The surface this binder covered, on a nucleotidyltransferase family protein from Alphaproteobacteria, ran from an aromatic loop and helix, across strands bearing aspartates, to a second helix. The structures and the changes in binding we'll go through were all computed; none came from a measurement.

Here is the target: MQRETAIAVIRSHEAELKELGAVSVALFGSTARGEAGPNSDVDVAVRLDERFRGFYAFGALDRIKLRLTELLKVNVDVIPEPSEPGPLKTAIDKDRQFAF

And here is the 91-residue starting minibinder: DKIEEIIEEIIREIKEMQEILEKAEKRIYELKRERILRRHEGKKPNEEEDEELDKLIKMYFKYYRRFLELMEELDELKIIVRIEEEREEKS

Predicted structure:
């Protein structure tokens, strides 16, 4: 999926995604770098609202993943932000492209 | 008395479920991060880790369902205790 297409779809559903608990949604990985094919998985970093932090975070992230997969019509991998220090966090920080 | 003992046991089970769920969640996200990182580096999927991830997700939702059931039981018992306390205050 093209980066600009993914961002446009996600941004057009910002209010709905915020109701699900997403304070911000950003692309990273091959889609964010413009290297993805039309059916490539989409990697997304999500910052959750305080209502969903801690114990309830997993359920909220799963619902966001399912909704984004439905909207983008490709598999979406969701990772919470902030991420733990390490190679993945470095990659996300370098590649991140906010939809909102 | 006996209701209070049941409440204490339910609270203990809830704490046990929370510990299990927290450990499973940490491992689930560790495995998801490793999968994404391998993909970024052009490496092949790790079948053993993908199997572990699938099992952990199934286990997580099984314990999460039990946790929700215990929370509902606790709420029901607290209502009963409150009703009994109100009746005793009127006698």
């Amino acid at each position: 999926m093209q980066r600009e297409t993914a961002i446009a779809v996600i941004r057009s559903h910002e209010a709905e995604l915020k109701e699900l608990g997403a304070v911000s949604v950003a692309l990273f990985g091959s889609t964010a770098r413009g290297e993805a094919g039309p059916n490539s998985d989409v990697d997304v970093a999500v910052r959750l609202d305080e209502r969903f932090r801690g114990f309830y975070a997993f359920g909220a992230l799963d619902r966001i993943k399912l909704r984004l997969t439905e909207l983008l019509k490709v598999n979406v991998d969701v990772i919470p932000e902030p991420s733990e220090p390490g190679p993945l966090k470095t990659a996300i920080d370098k590649d991140r492209q906010f939809a909102f | 008395d006996k209701i209070e003992e049941i409440i204490e046991e339910i609270i203990r089970e809830i704490k046990e479920m929370q510990e299990i769920l927290e450990k499973a969640e940490k491992r689930i996200y560790e495995l998801k991060r490793e999968r994404i990182l391998r993909r970024h580096e052009g490496k092949k999927p790790n079948e053993e880790e993908d199997e572990e991830l699938d099992k952990l997700i199934k286990m997580y939702f099984k314990y999460y369902r039990r946790f929700l059931e215990l929370m509902e039981e606790l709420d029901e018992l607290k209502i009963i205790v409150r009703i009994e306390e109100e009746r005793e205050e009127k006698s």

Every edit was to the binder, and each variant was compared with its parent, the best design up to that point.

We begin with Y29F/R35K/Y64F, which increased predicted affinity and became the parent. The starting design had no reliable placement on the target. Now F29, on the binder's first helix, lay against target F58, L61 and P80, and F64, on its second, against target F55 and Y56. K35 made no lasting contact. Shedding two hydroxyls plausibly suited these greasy patches, though no edit was tested alone.

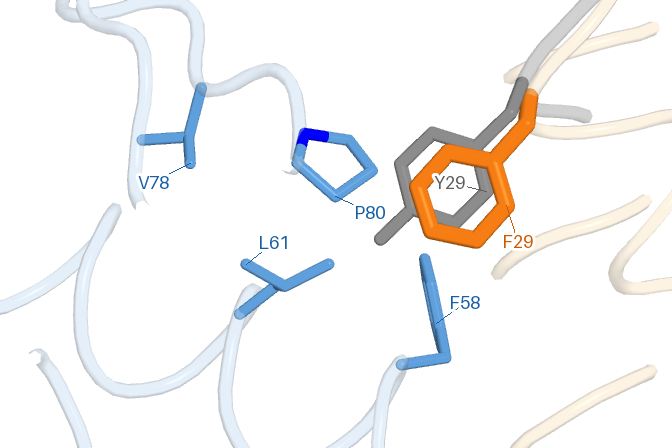
Y29F beside target F58, L61 and P80, with the old side chain gray, the new one orange and the target's residues blue. The close-ups each come from a single predicted structure, whose polar contacts are dashed; the description keeps to bonds found in a majority of the models.

With I36K/R39I/F61E, the modelled interaction was severely undermined. In the parent, I36 had rested on target F28, D77 and I79, R39 had formed salt bridges with target D41, D43 and D77, and F61 had touched target F58 and D62. Three contacts changed character at once, and the variant could not be placed with confidence.

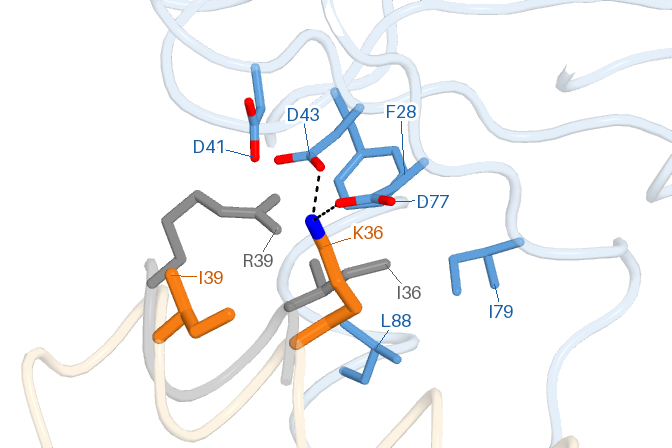
I36K and R39I near target F28, D41, D43, D77 and I79.

So here's the deal with R39I alone: it was predicted to bind far worse. Isoleucine offered the target's three aspartates neither charge nor hydrogen bonds, which probably explains why no dependable pose remained.

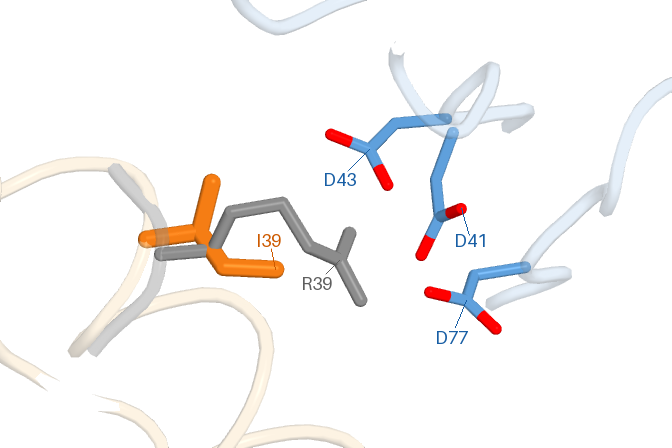
R39I with target D41, D43 and D77.

Following L21H/I28L/R33N, expected affinity decreased. Along the first helix, L21 had covered target F55, I28 had met target F58, and R33 had paired with target E84 while leaning on L88. The binding mode became uncertain, perhaps through lost charge, altered packing or both.

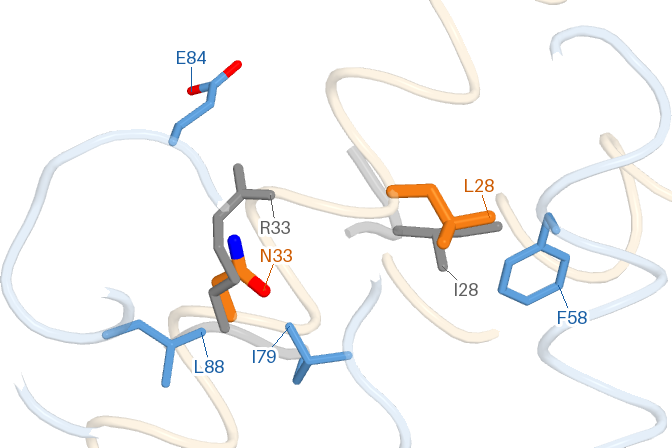
R33N and I28L near target F58, E84 and L88.

R39Y weakened the computed interaction greatly, leaving no convincing pose. Tyrosine can donate a hydrogen bond, but a neutral ring apparently could not replace arginine's positive charge among the target's carboxylates.

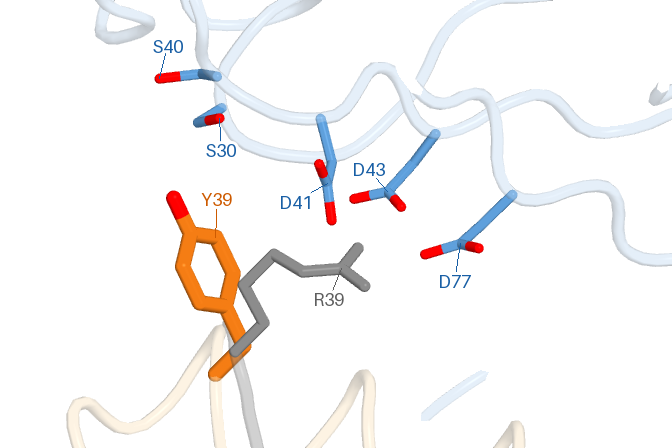
R39Y with target D41, D43 and D77.

As for F61Y, it was predicted to bind far better, and it became the parent. The ring, on the second helix, stayed against target F58, while the added hydroxyl hydrogen-bonded to target D62, which phenylalanine had merely touched. Binder E22 and E25 also picked up contacts with target F55, although binder R33 lost its salt bridge. Tyrosine seemed well matched to a spot where an aromatic and an acid sat together.

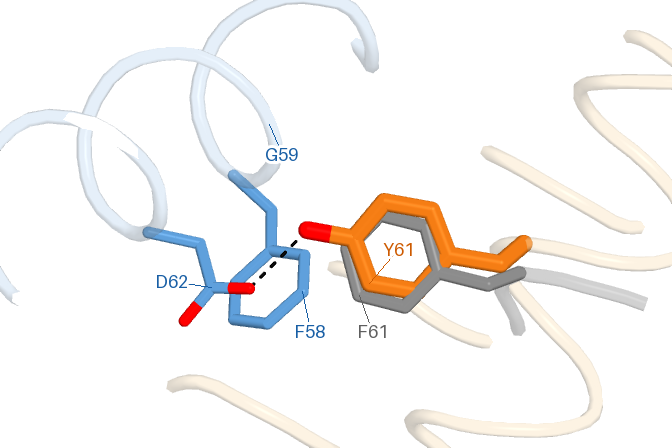
F61Y with target F58, G59 and D62.

Predicted affinity after R33K/I36T/R39W fell sharply. The parent's R33 had lain along target E84 and L88, I36 on target D77 and I79, and R39 among the aspartates. No trustworthy pose survived. Losing R39 could have been enough, so this said little about the other two edits.

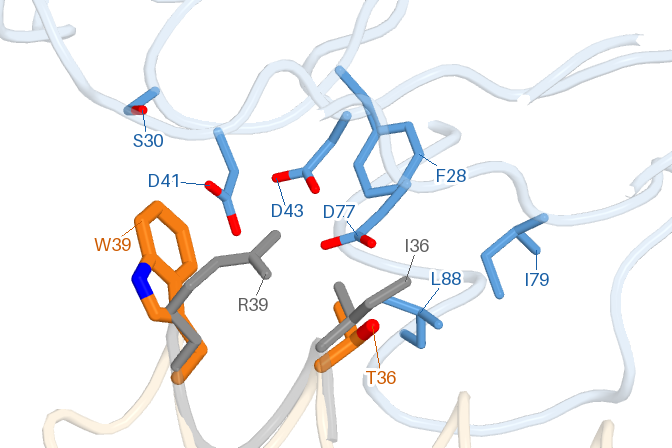
I36T and R39W, laid onto the parent's pose, near target F28, D41, D43, D77 and I79.

Owing to E25A/I36V/I57K, the modelled interaction was undermined. E25, on the first helix, had hydrogen-bonded to the target's backbone at F55, A57 and F58; alanine only touched F55. V36 added target F28 to its contacts, and K57 still met target F58. Binder H40 moved from target F28 and D43 to A91. The missing backbone bonds were a plausible cause, though not an isolated one.

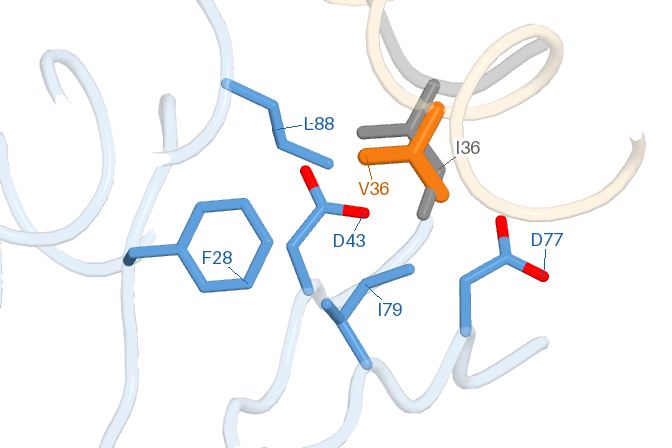
I36V with target F28, D77 and I79.

The I28V/Y61H variant was predicted to bind far worse. V28 still reached target F58. H61 kept the hydrogen bond to target D62 but lost F58, and binder E22 and E25 let go of target F55. A new salt bridge from binder K35 to target D77 did not compensate. Perhaps position 61 needed the larger ring as well as the bond.

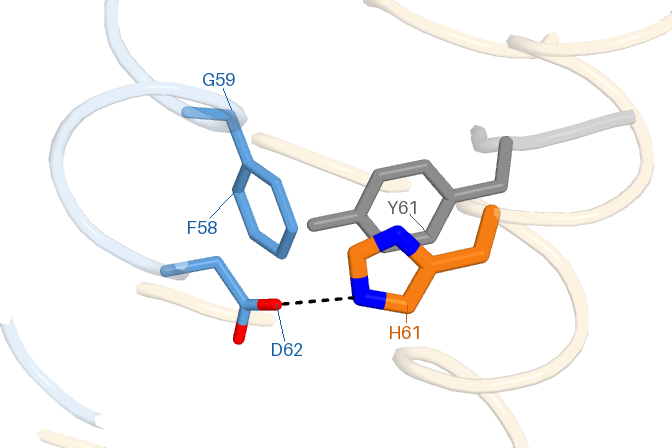
Y61H with target F58, G59 and D62.

With E4K/E25N, computed affinity was roughly maintained, and the parent stayed. Position 4 had no steady contact either way. N25 still hydrogen-bonded to the target's backbone, now at G54 and F58, and binder Y60 gained a bond to the backbone of target G59. That suggested polarity mattered more than negative charge at position 25.

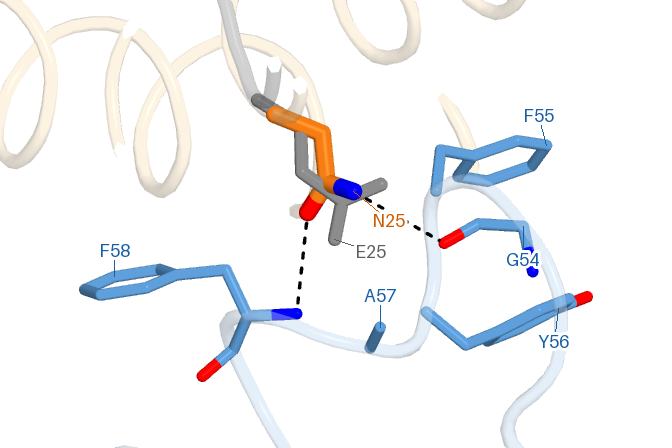
E25N with target G54, F55, A57 and F58.

E25V/Y60I badly undermined the predicted interaction. Both new side chains lay against target F55 and F58, but neither could hydrogen-bond to the target's backbone as E25 and Y60 had. Binder Q18 and E22 also lost target F55, though R33 regained its salt bridge. Hydrophobic contact alone seemed a poor substitute here.

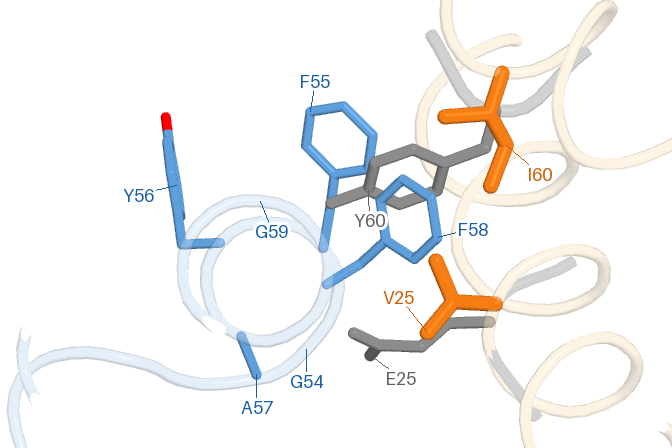
E25V and Y60I with target F55, A57, F58 and G59.

Here's the deal with R33L: it was expected to bind far worse, and it had no reliable pose. Arginine had lain against target E84 and L88. Leucine might have suited L88, but the site apparently called for a longer, positive side chain near the glutamate, even though this parent showed no salt bridge there.

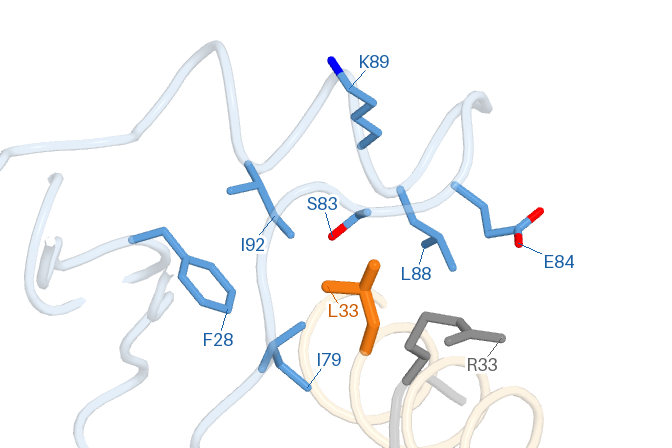
R33L with target I79, E84 and L88.

Predicted affinity following Q18E/E84P increased, giving a new parent. E18, on the first helix, touched target F55 just as glutamine had, and the binder's own position 84, in a loop, had no steady contact before or after. Binder E25 even lost a backbone hydrogen bond, and F29 lost target A57. The contacts did not explain this gain.

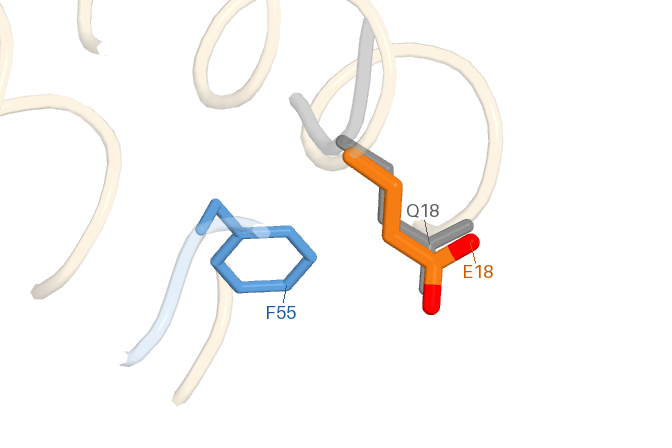
Q18E with target F55.

Through R33E/R39Y/Y61K, the computed interaction suffered heavily, and the pose became uncertain. These edits put a negative charge where arginine had faced target E84, removed the salt bridges to the target's aspartates, and took away the ring between target F58 and D62. Any of them might have contributed.

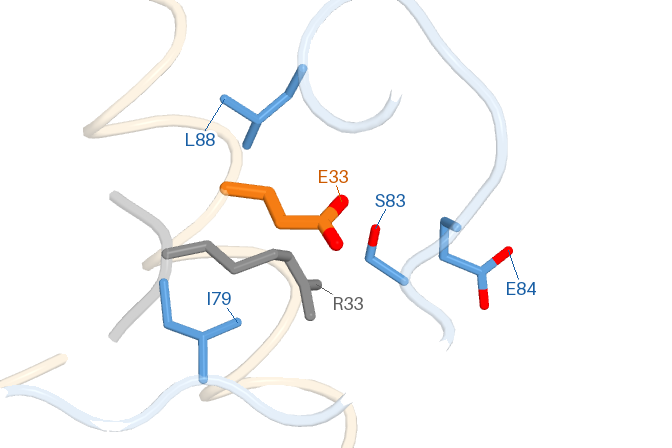
R33E with target E84 and L88.

E25L/R33I/R39H was predicted to bind far worse. Leucine could not reproduce E25's bonds to the backbone of target A57 and F58, and both arginines facing the target's acids were gone. With no credible pose, the damage could not be apportioned.

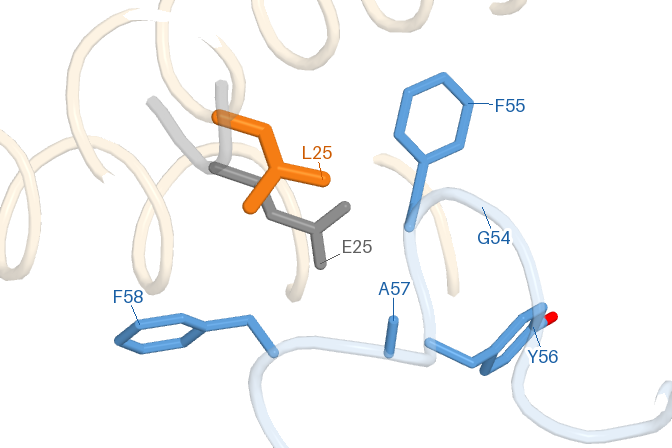
E25L with target F55, A57 and F58.

After K32L/I36V, expected affinity rose, and this variant became the parent. L32, like the lysine before it, only grazed target F58 and I79. V36 kept target D77 and I79 and added F28. Binder E25 and F29 gained contact with target A57, while H40 lost its hydrogen bond to target D43. Two compact nonpolar side chains may have let the first helix settle better, but I36V had also appeared in a losing variant, so neither edit could take the credit.

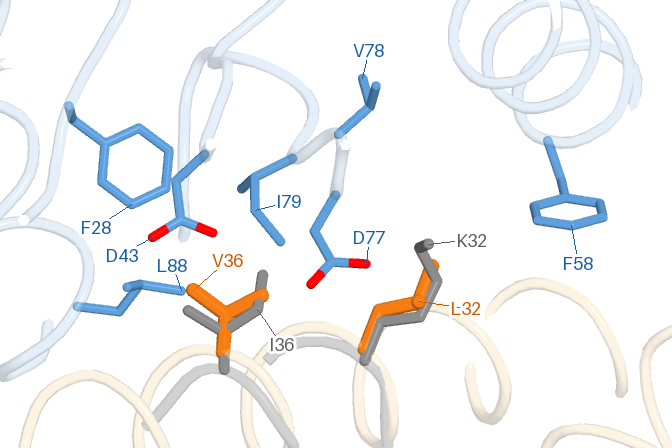
I36V and K32L near target F28, F58, D77 and I79.

With L21M/R87F, the modelled interaction was weakened. M21 lay on target F55 as leucine had, and the binder's loop position 87 made no lasting contact with either side chain. Binder E25 lost its bond to the backbone of target A57.

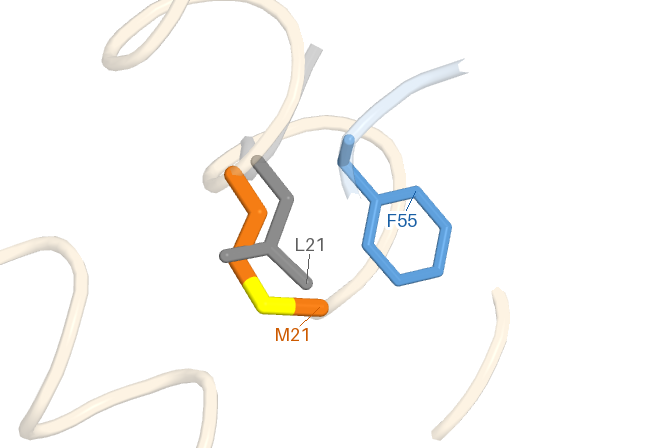
L21M, from the L21M/R87F variant, with target F55.

And L21M on its own was predicted to bind worse, so R87F was not needed for a decline. Methionine still met target F55, which gained binder Y60 as a neighbor and lost binder E22. Branched leucine may have fitted the ring better than flexible methionine, but the contacts left that open.

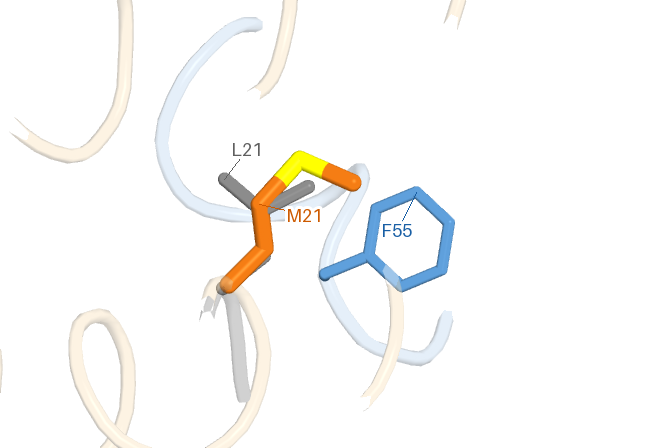
L21M alone with target F55.

The best design overall was therefore the K32L/I36V variant, carrying Q18E/Y29F/K32L/R35K/I36V/F61Y/Y64F/E84P. It had a confidently modelled interface and was predicted to bind far better than the start.

Here is its sequence: DKIEEIIEEIIREIKEMEEILEKAEKRIFELLREKVLRRHEGKKPNEEEDEELDKLIKMYYKYFRRFLELMEELDELKIIVRIPEEREEKS

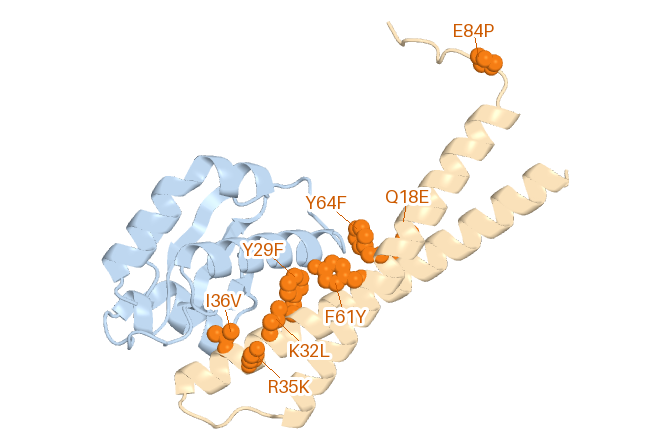
The final complex, with the target pale blue, the binder pale orange and the side chains that differ from the start as orange spheres.

So what did this target want? At its acidic sites, the predictions favored arginine: binder R39 against target D41, D43 and D77, and binder R33 beside target E84 and L88. They also favored tyrosine at binder position 61, with its ring on target F58 and its hydroxyl bonded to D62. Single edits supported all three choices.

Around the target's aromatic patch, they favored nonpolar cover, with binder L21, F64 and F67 on target F55, and binder I28 and F29 on target F58. Within that cover, they favored side chains able to bond to the target's backbone, glutamate or asparagine at binder position 25 and tyrosine at 60. A small branched residue at binder position 36 suited target F28 and I79. Apart from L21, these preferences rested on combined edits or modelled contacts alone.

What the predictions disfavored was replacing either arginine with a neutral residue, swapping L21 for methionine and, less certainly, shrinking the ring at 61 or trading backbone hydrogen bonds for purely hydrophobic contact.